# Side chains at the interface of a minibinder and an IDEAL domain-containing protein

The target was an IDEAL domain-containing protein, or a portion of one, with this sequence: MNQEQFLHHPEVLHLRAILVESLYFQKLTHSLFDDILMNVDKIYKDRDRLIEFIKKEQLLGDYERFLQLKELEE

The starting design was this 85-residue minibinder: SPEEDASRRGLIAVLRIVVRQLELWAIVFQLDERLSREISDMIRELREAVDDGERRPGWASIRRMADVGRRAKALQERLAARPLA

Predicted starting complex, target first:
């Protein structure tokens, strides 16, 4: 028995019909997945911005130390 | 963070539902050798990603679950689009 013959078997047609009726539930599951991923993207974008800000503050601090050391050389 | 943990647990729960939905699709297409292998491989990848997300909270496990989840969603959409009659 090949796949085409199997799909036309009465018991398999019944299972396929149940799956087709459940497609709305599948769409709801996908919508939940997309919503969670949007929240995840927001969380990690906010963390990336915070990390970038901290790195800029460290660079500013390092630059100020460099300027202080240069004044001492004079 | 609580929001990061809630998102991680939400992904785990949703991907477990996706695994169960794919198990039903696997029964429907069990005699299509190429498609049933694709479904079985996706189920395996989903289970591994979910297990990883349970064991190691953090960006790497969430990213893995997101990547596998996107591919699983695309597969389910292809399966739902196939003629059933």
């Amino acid at each position: 028995m090949n796949q085409e013959q199997f799909l036309h078997h009465p018991e398999v047609l019944h299972l396929r019909a149940i799956l087709v009726e459940s497609l709305y539930f599948q769409k709801l599951t996908h919508s939940l997945f997309d919503d969670i991923l949007m929240n995840v993207d927001k969380i990690y974008k906010d963390r990336d911005r915070l990390i970038e800000f901290i790195k800029k503050e460290q660079l500013l601090g390092d630059y100020e130390r460099f300027l202080q050391l240069k004044e001492l050389e004079e | 963070s609580p929001e990061e943990d809630a998102s991680r647990r939400g992904l785990i729960a949703v991907l477990r539902i996706v695994v169960r939905q794919l198990e039903l699709w696997a029964i429907v297409f069990q005699l299509d050798e190429r498609l049933s292998r694709e479904i079985s491989d996706m189920i395996r990848e989903l289970r591994e990603a979910v297990d990883d997300g349970e064991r190691r909270p953090g960006w790497a496990s969430i990213r893995r679950m997101a990547d596998v989840g996107r591919r699983a969603k695309a597969l389910q959409e292809r399966l739902a689009a196939r003629p059933l009659a």

The site was largely helical. Binder helix 1 lay against a hydrophobic stretch that included target L15, L19, F33 and I36, with polar Q26 and T29 partway along it. The loop after that helix met the target's N-terminal end, around Q3 and F6, while binder helix 3 ran past target H30, D34, L37 and V40.

All structures and binding effects here were computed rather than measured, and they could be mistaken. Each trial made one or more replacements in the incumbent, the best design up to that point.

## Helix 1 and the loop that follows it

In the first trial, the predicted effect of V18W on binding was positive. The valine in helix 1 had only grazed target T29. Tryptophan hydrogen-bonded to that threonine and packed against target T29, H30 and F33, although binder L15 lost its own contact with F33. The large indole probably filled space that valine could not reach, while offering an NH to a partly polar surface. This variant became the incumbent.

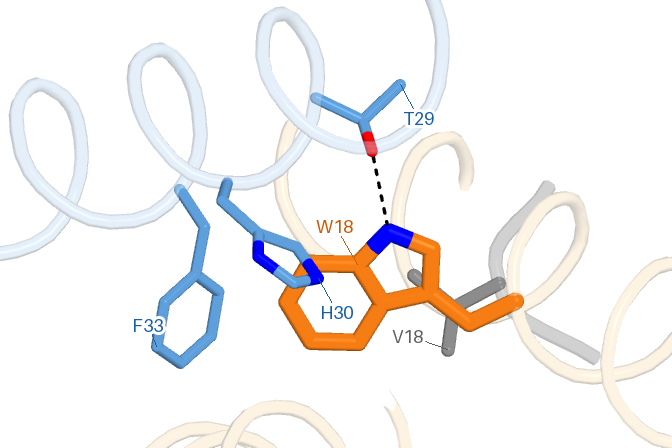
V18W beside target T29, H30 and F33, with the old side chain in gray, the new one in orange and target residues in blue. Throughout, dashed lines are the polar contacts of just the one model drawn; the text goes by what most predictions agree on, which may be fewer bonds.

After W25Y/F29Y/L31P, modelled binding was on par with the incumbent's, so the replacements were not kept. Tyrosine at 25 rested on target L19 as tryptophan had, and position 29 stayed at the fringe of target Q3. Proline, which has no backbone NH, lost the hydrogen bond from position 31 to target Q3 and the contacts with target M1 and N2, but still lay against Q3 and F6.

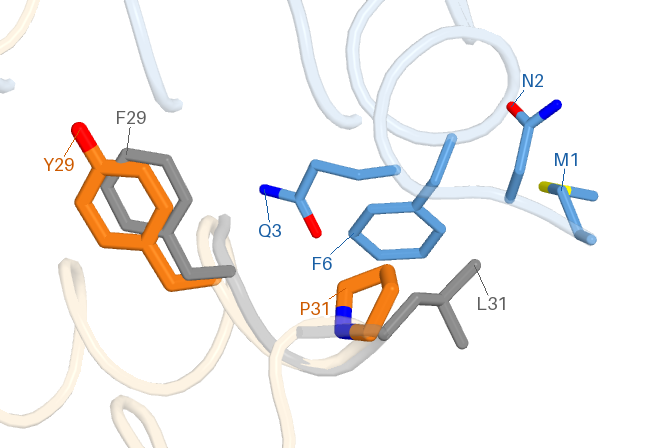
L31P and F29Y with target M1, N2, Q3 and F6.

With I27Q/L31N/R70N, the binder was expected to bind about as strongly, and the incumbent stayed. Glutamine at 27 still met target L15. Asparagine at 31 kept the backbone bond to target Q3 and added a hydrogen bond to the backbone of target M1. In helix 3, the shorter side chain at 70 held target F33 but let go of L37. Polar amides were apparently acceptable at all three positions.

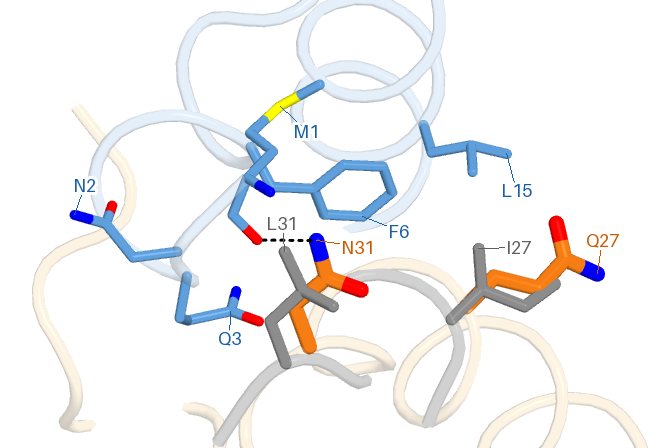
L31N and I27Q with target M1, N2, Q3, F6 and L15.

The computed effect of W18L/L31D/Q76L was strongly negative. Leucine at 18 still touched target T29, but lost the hydrogen bond and the packing against target H30 and F33. Aspartate at 31 made no lasting contact, and leucine at 76 exchanged a hydrogen bond to target H30 for contacts with target Q26. Losing the indole was a plausible cause, given the first trial, though the other replacements may have shared the blame.

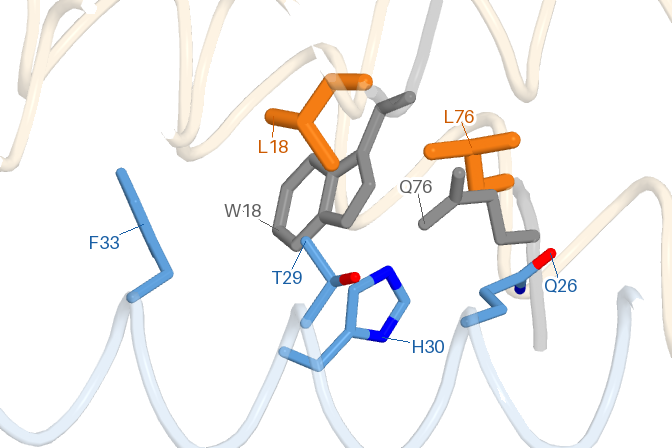
W18L and Q76L with target Q26, T29, H30 and F33.

## Helix 3 and its neighbours along the target's H30 to R47 stretch

Predicted binding after Q30V/K73A/A85D was level with that of the incumbent, which still carried V18W alone. Valine at 30 kept the contact with target F6, and position 85 continued to skim target R16. Alanine at 73 stayed against target H30 but gave up the salt bridge to target D34. That ion pair seemed dispensable in this combination, as salt bridges that compete with water often are.

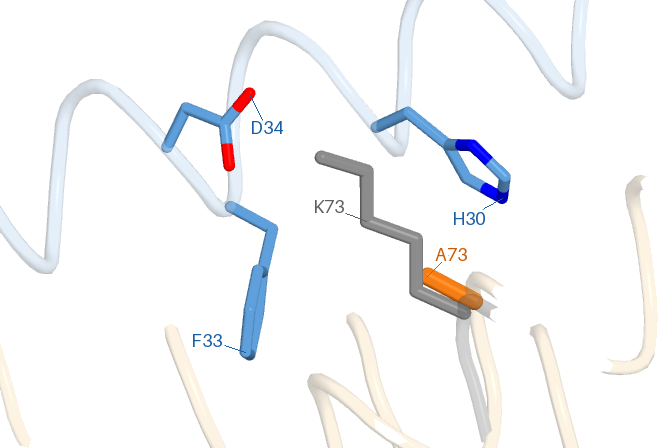
K73A with target H30, F33 and D34.

Given R63H alone, the binder was predicted to hold the target about as firmly. Histidine reproduced both the hydrogen bond and the packing that arginine had made with target Y44, which may explain the tie. Binder W59 lost its contact with target R47, and the replacement was not retained.

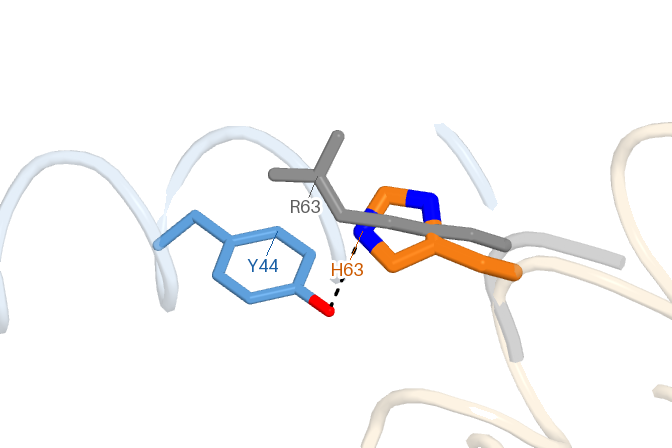
R63H with target Y44.

For G10R/D32Y/R63I, the predicted effect was severely negative. The variant could not be placed reliably on the target, so there were no new contacts to explain the result. Beforehand, binder G10 had sat at the edge of target I36, D32 had made a backbone hydrogen bond to target Q3, and R63 had bonded to target Y44. Arginine might have been too bulky for the glycine's place, but that remained a guess.

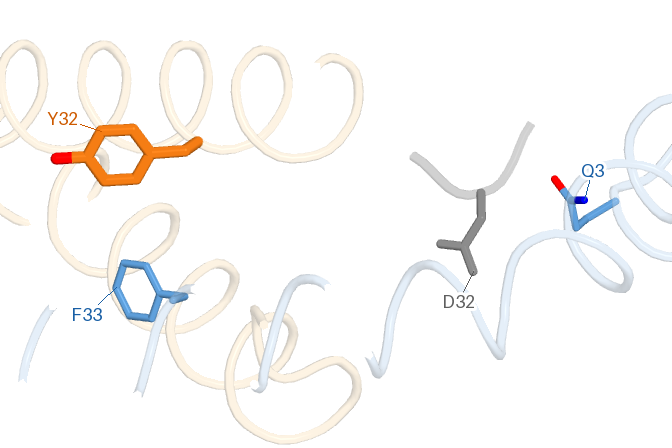
D32Y, with the variant laid onto the earlier design's pose and target Q3 and F33 drawn.

After L11G/A66S, modelled binding was far worse than the incumbent's. Binder L11 had packed against target F33 and I36, whereas glycine scarcely reached I36. Serine at 66 made only glancing contacts with target F33, I36, L37 and V40. Glycine removed hydrophobic surface and may have loosened helix 1, while serine brought a hydroxyl to a greasy patch. Either could have been costly.

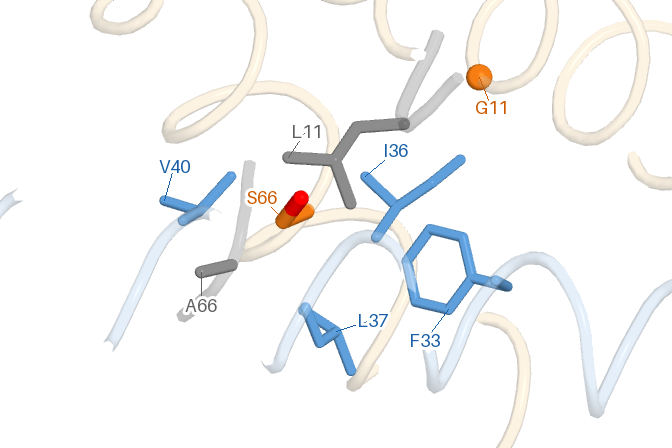
A66S and L11G with target F33, I36, L37 and V40.

Carrying Q30K/W59D, the binder was expected to bind much as before, and neither replacement went forward. Lysine at 30 still leaned on target F6. Binder W59 had covered target V40, I43 and R47; aspartate instead touched target Y44 and formed a salt bridge with R47. Target Y44 also switched its hydrogen bond from binder R63 to E4. The new polar contacts may have offset the lost packing.

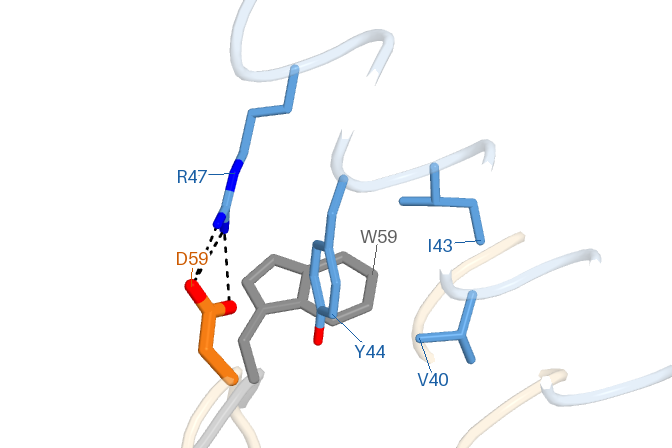
W59D with target V40, I43, Y44 and R47.

## The two ends of the interface

The computed effect of L31V was neutral, and leucine stayed. Valine lost target M1 but preserved the packing against target N2, Q3 and F6, along with the backbone bond to Q3. The loop apparently did not need leucine's full reach.

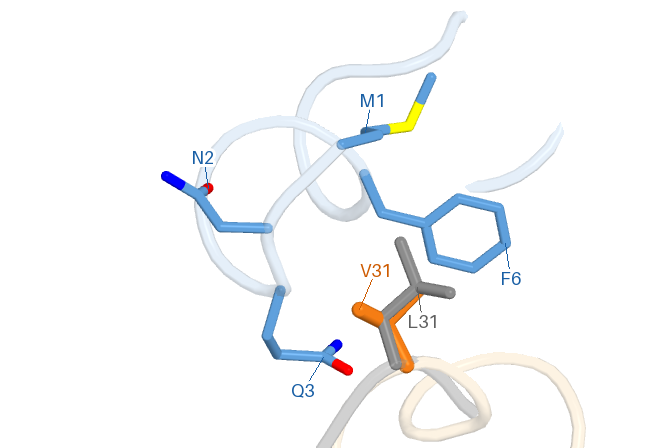
L31V with target M1, N2, Q3 and F6.

Predicted binding after W25Y/W59Y was better than that of the incumbent. Position 25 kept its contact with target L19, while position 59 moved from target V40, I43 and R47 onto Y44. Binder E4 took over from R63 in bonding to and packing against that target tyrosine, and binder Q21 gained a hydrogen bond to target S22. The smaller rings may have let the helices settle better, though neither replacement was tested alone. Both joined V18W in the incumbent.

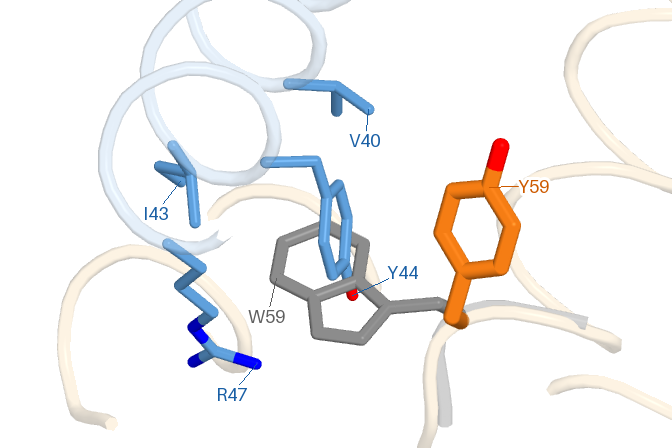
W59Y with target V40, I43, Y44 and R47.

With Q21T/F29Y/P83L, the binder was predicted to bind more strongly. Proline at 83, near the end of helix 3, had made no consistent contact, but leucine packed against target R16, L19 and V20. Threonine at 21 stayed against target Q26 while losing the hydrogen bonds to target S22 and Q26, and binder Y25 picked up a bond to Q26. Position 29 met target L7 with either ring. The added hydrophobic contact was an attractive explanation, but the gain belonged to the three together, and all were carried forward.

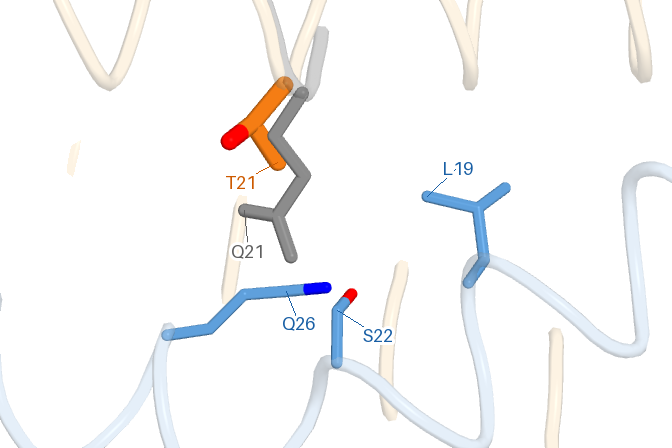
Q21T with target L19, S22 and Q26.

The modelled effect of D32E/L84I was neutral, leaving the incumbent in place. Glutamate at 32 kept both the packing and the backbone hydrogen bond to target Q3, as might be expected of so conservative a change. Isoleucine at 84 drew back from target L23, with no evident net cost.

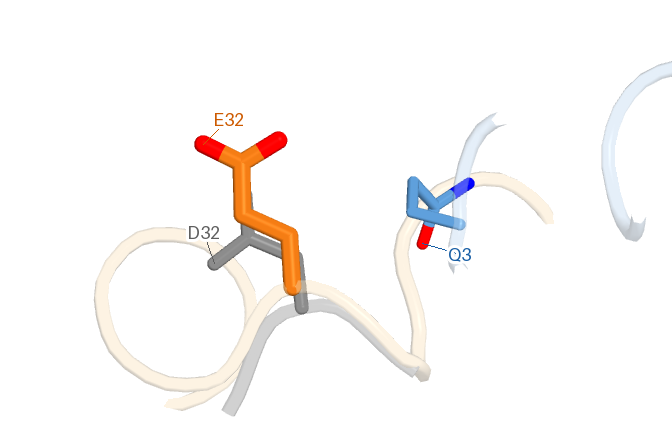
D32E with target Q3.

## Around target F33 and Q3

After G69E, computed binding was worse than the incumbent's. The glycine in helix 3 had hardly met target F33. Glutamate packed against target H30 and F33 and hydrogen-bonded to H30, but it also brought a negative charge close to target D34. Meanwhile, binder W18 lost its bond to target T29 and its packing against F33. Repulsion and disturbance of the tryptophan probably outweighed the added contacts.

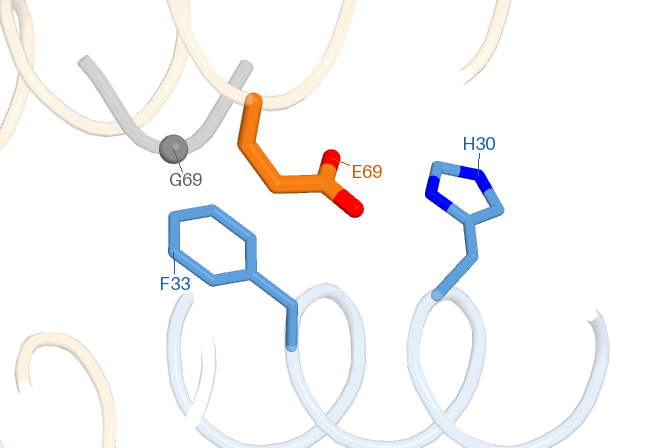
G69E with target H30 and F33.

Given L31Q/K73R/Q76R, the binder was expected to bind less strongly. Glutamine at 31 lost target M1 but held Q3 and F6. Arginine at 73 kept the salt bridge to target D34 and reached F33, while arginine at 76 bonded to both target Q26 and H30. Elsewhere, binder Y29 lost target L7, and binder R70 lost target L37. Two neighbouring arginines may have crowded the site, but the contacts gave no clear explanation.

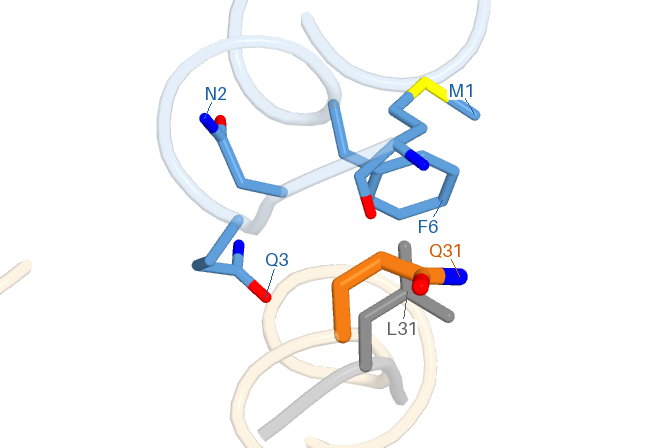
L31Q with target M1, N2, Q3 and F6.

The predicted effect of V14I/L31M was neutral, and the incumbent was unchanged. Isoleucine at 14 packed against target L32 and F33 just as valine had, so its extra carbon found no new partner. Methionine at 31 lost target M1 but retained the contacts with target Q3 and F6, including the backbone bond.

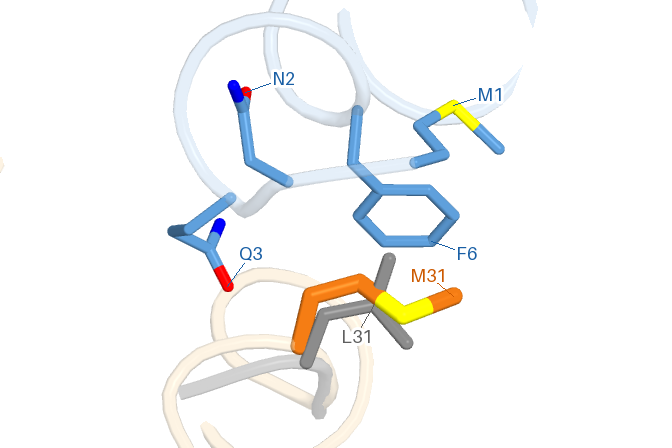
L31M with target M1, N2, Q3 and F6.

## What this target wants from a binder

The best design overall carried V18W/Q21T/W25Y/F29Y/W59Y/P83L. Its interface was modelled with confidence, and its predicted binding was far better than that of the start.

Its sequence was: SPEEDASRRGLIAVLRIWVRTLELYAIVYQLDERLSREISDMIRELREAVDDGERRPGYASIRRMADVGRRAKALQERLAARLLA

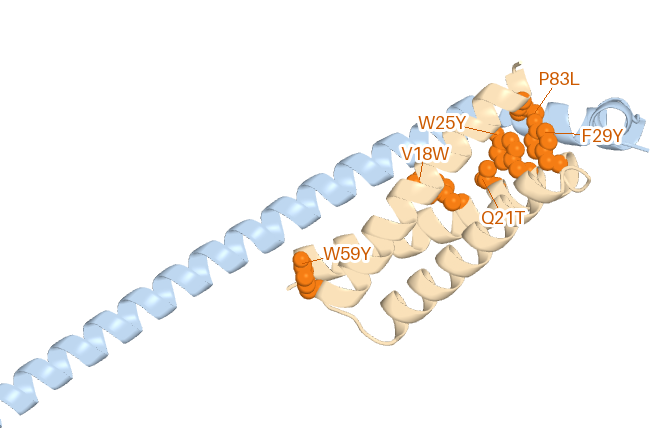
The whole final complex, with the target in pale blue, the binder in pale orange and the side chains that differ from the start as orange spheres.

The predictions favored a well-packed centre around target F33. The clearest case was tryptophan at binder position 18, which covered target T29, H30 and F33 and supplied a hydrogen bond. Beside it, they favored keeping leucine at 11 and either valine or isoleucine at 14.

Farther out, the favored replacements came in groups. Tyrosines at 25 and 59 faced target L19 and Y44, respectively. Leucine at 83 covered target R16, L19 and V20, accompanied by threonine at 21 and tyrosine at 29. The binder loop at 30 to 32 accepted varied side chains, and all its tolerated variants stayed in touch with target Q3 and F6.

The predictions argued most directly against glutamate at 69, close to target D34, where glycine seemed to leave room for binder W18. They also disfavored combinations that shrank position 18, stripped the side chain from 11, put arginine at 10, or placed arginines at both 73 and 76, although no single replacement in those sets could be assigned the loss.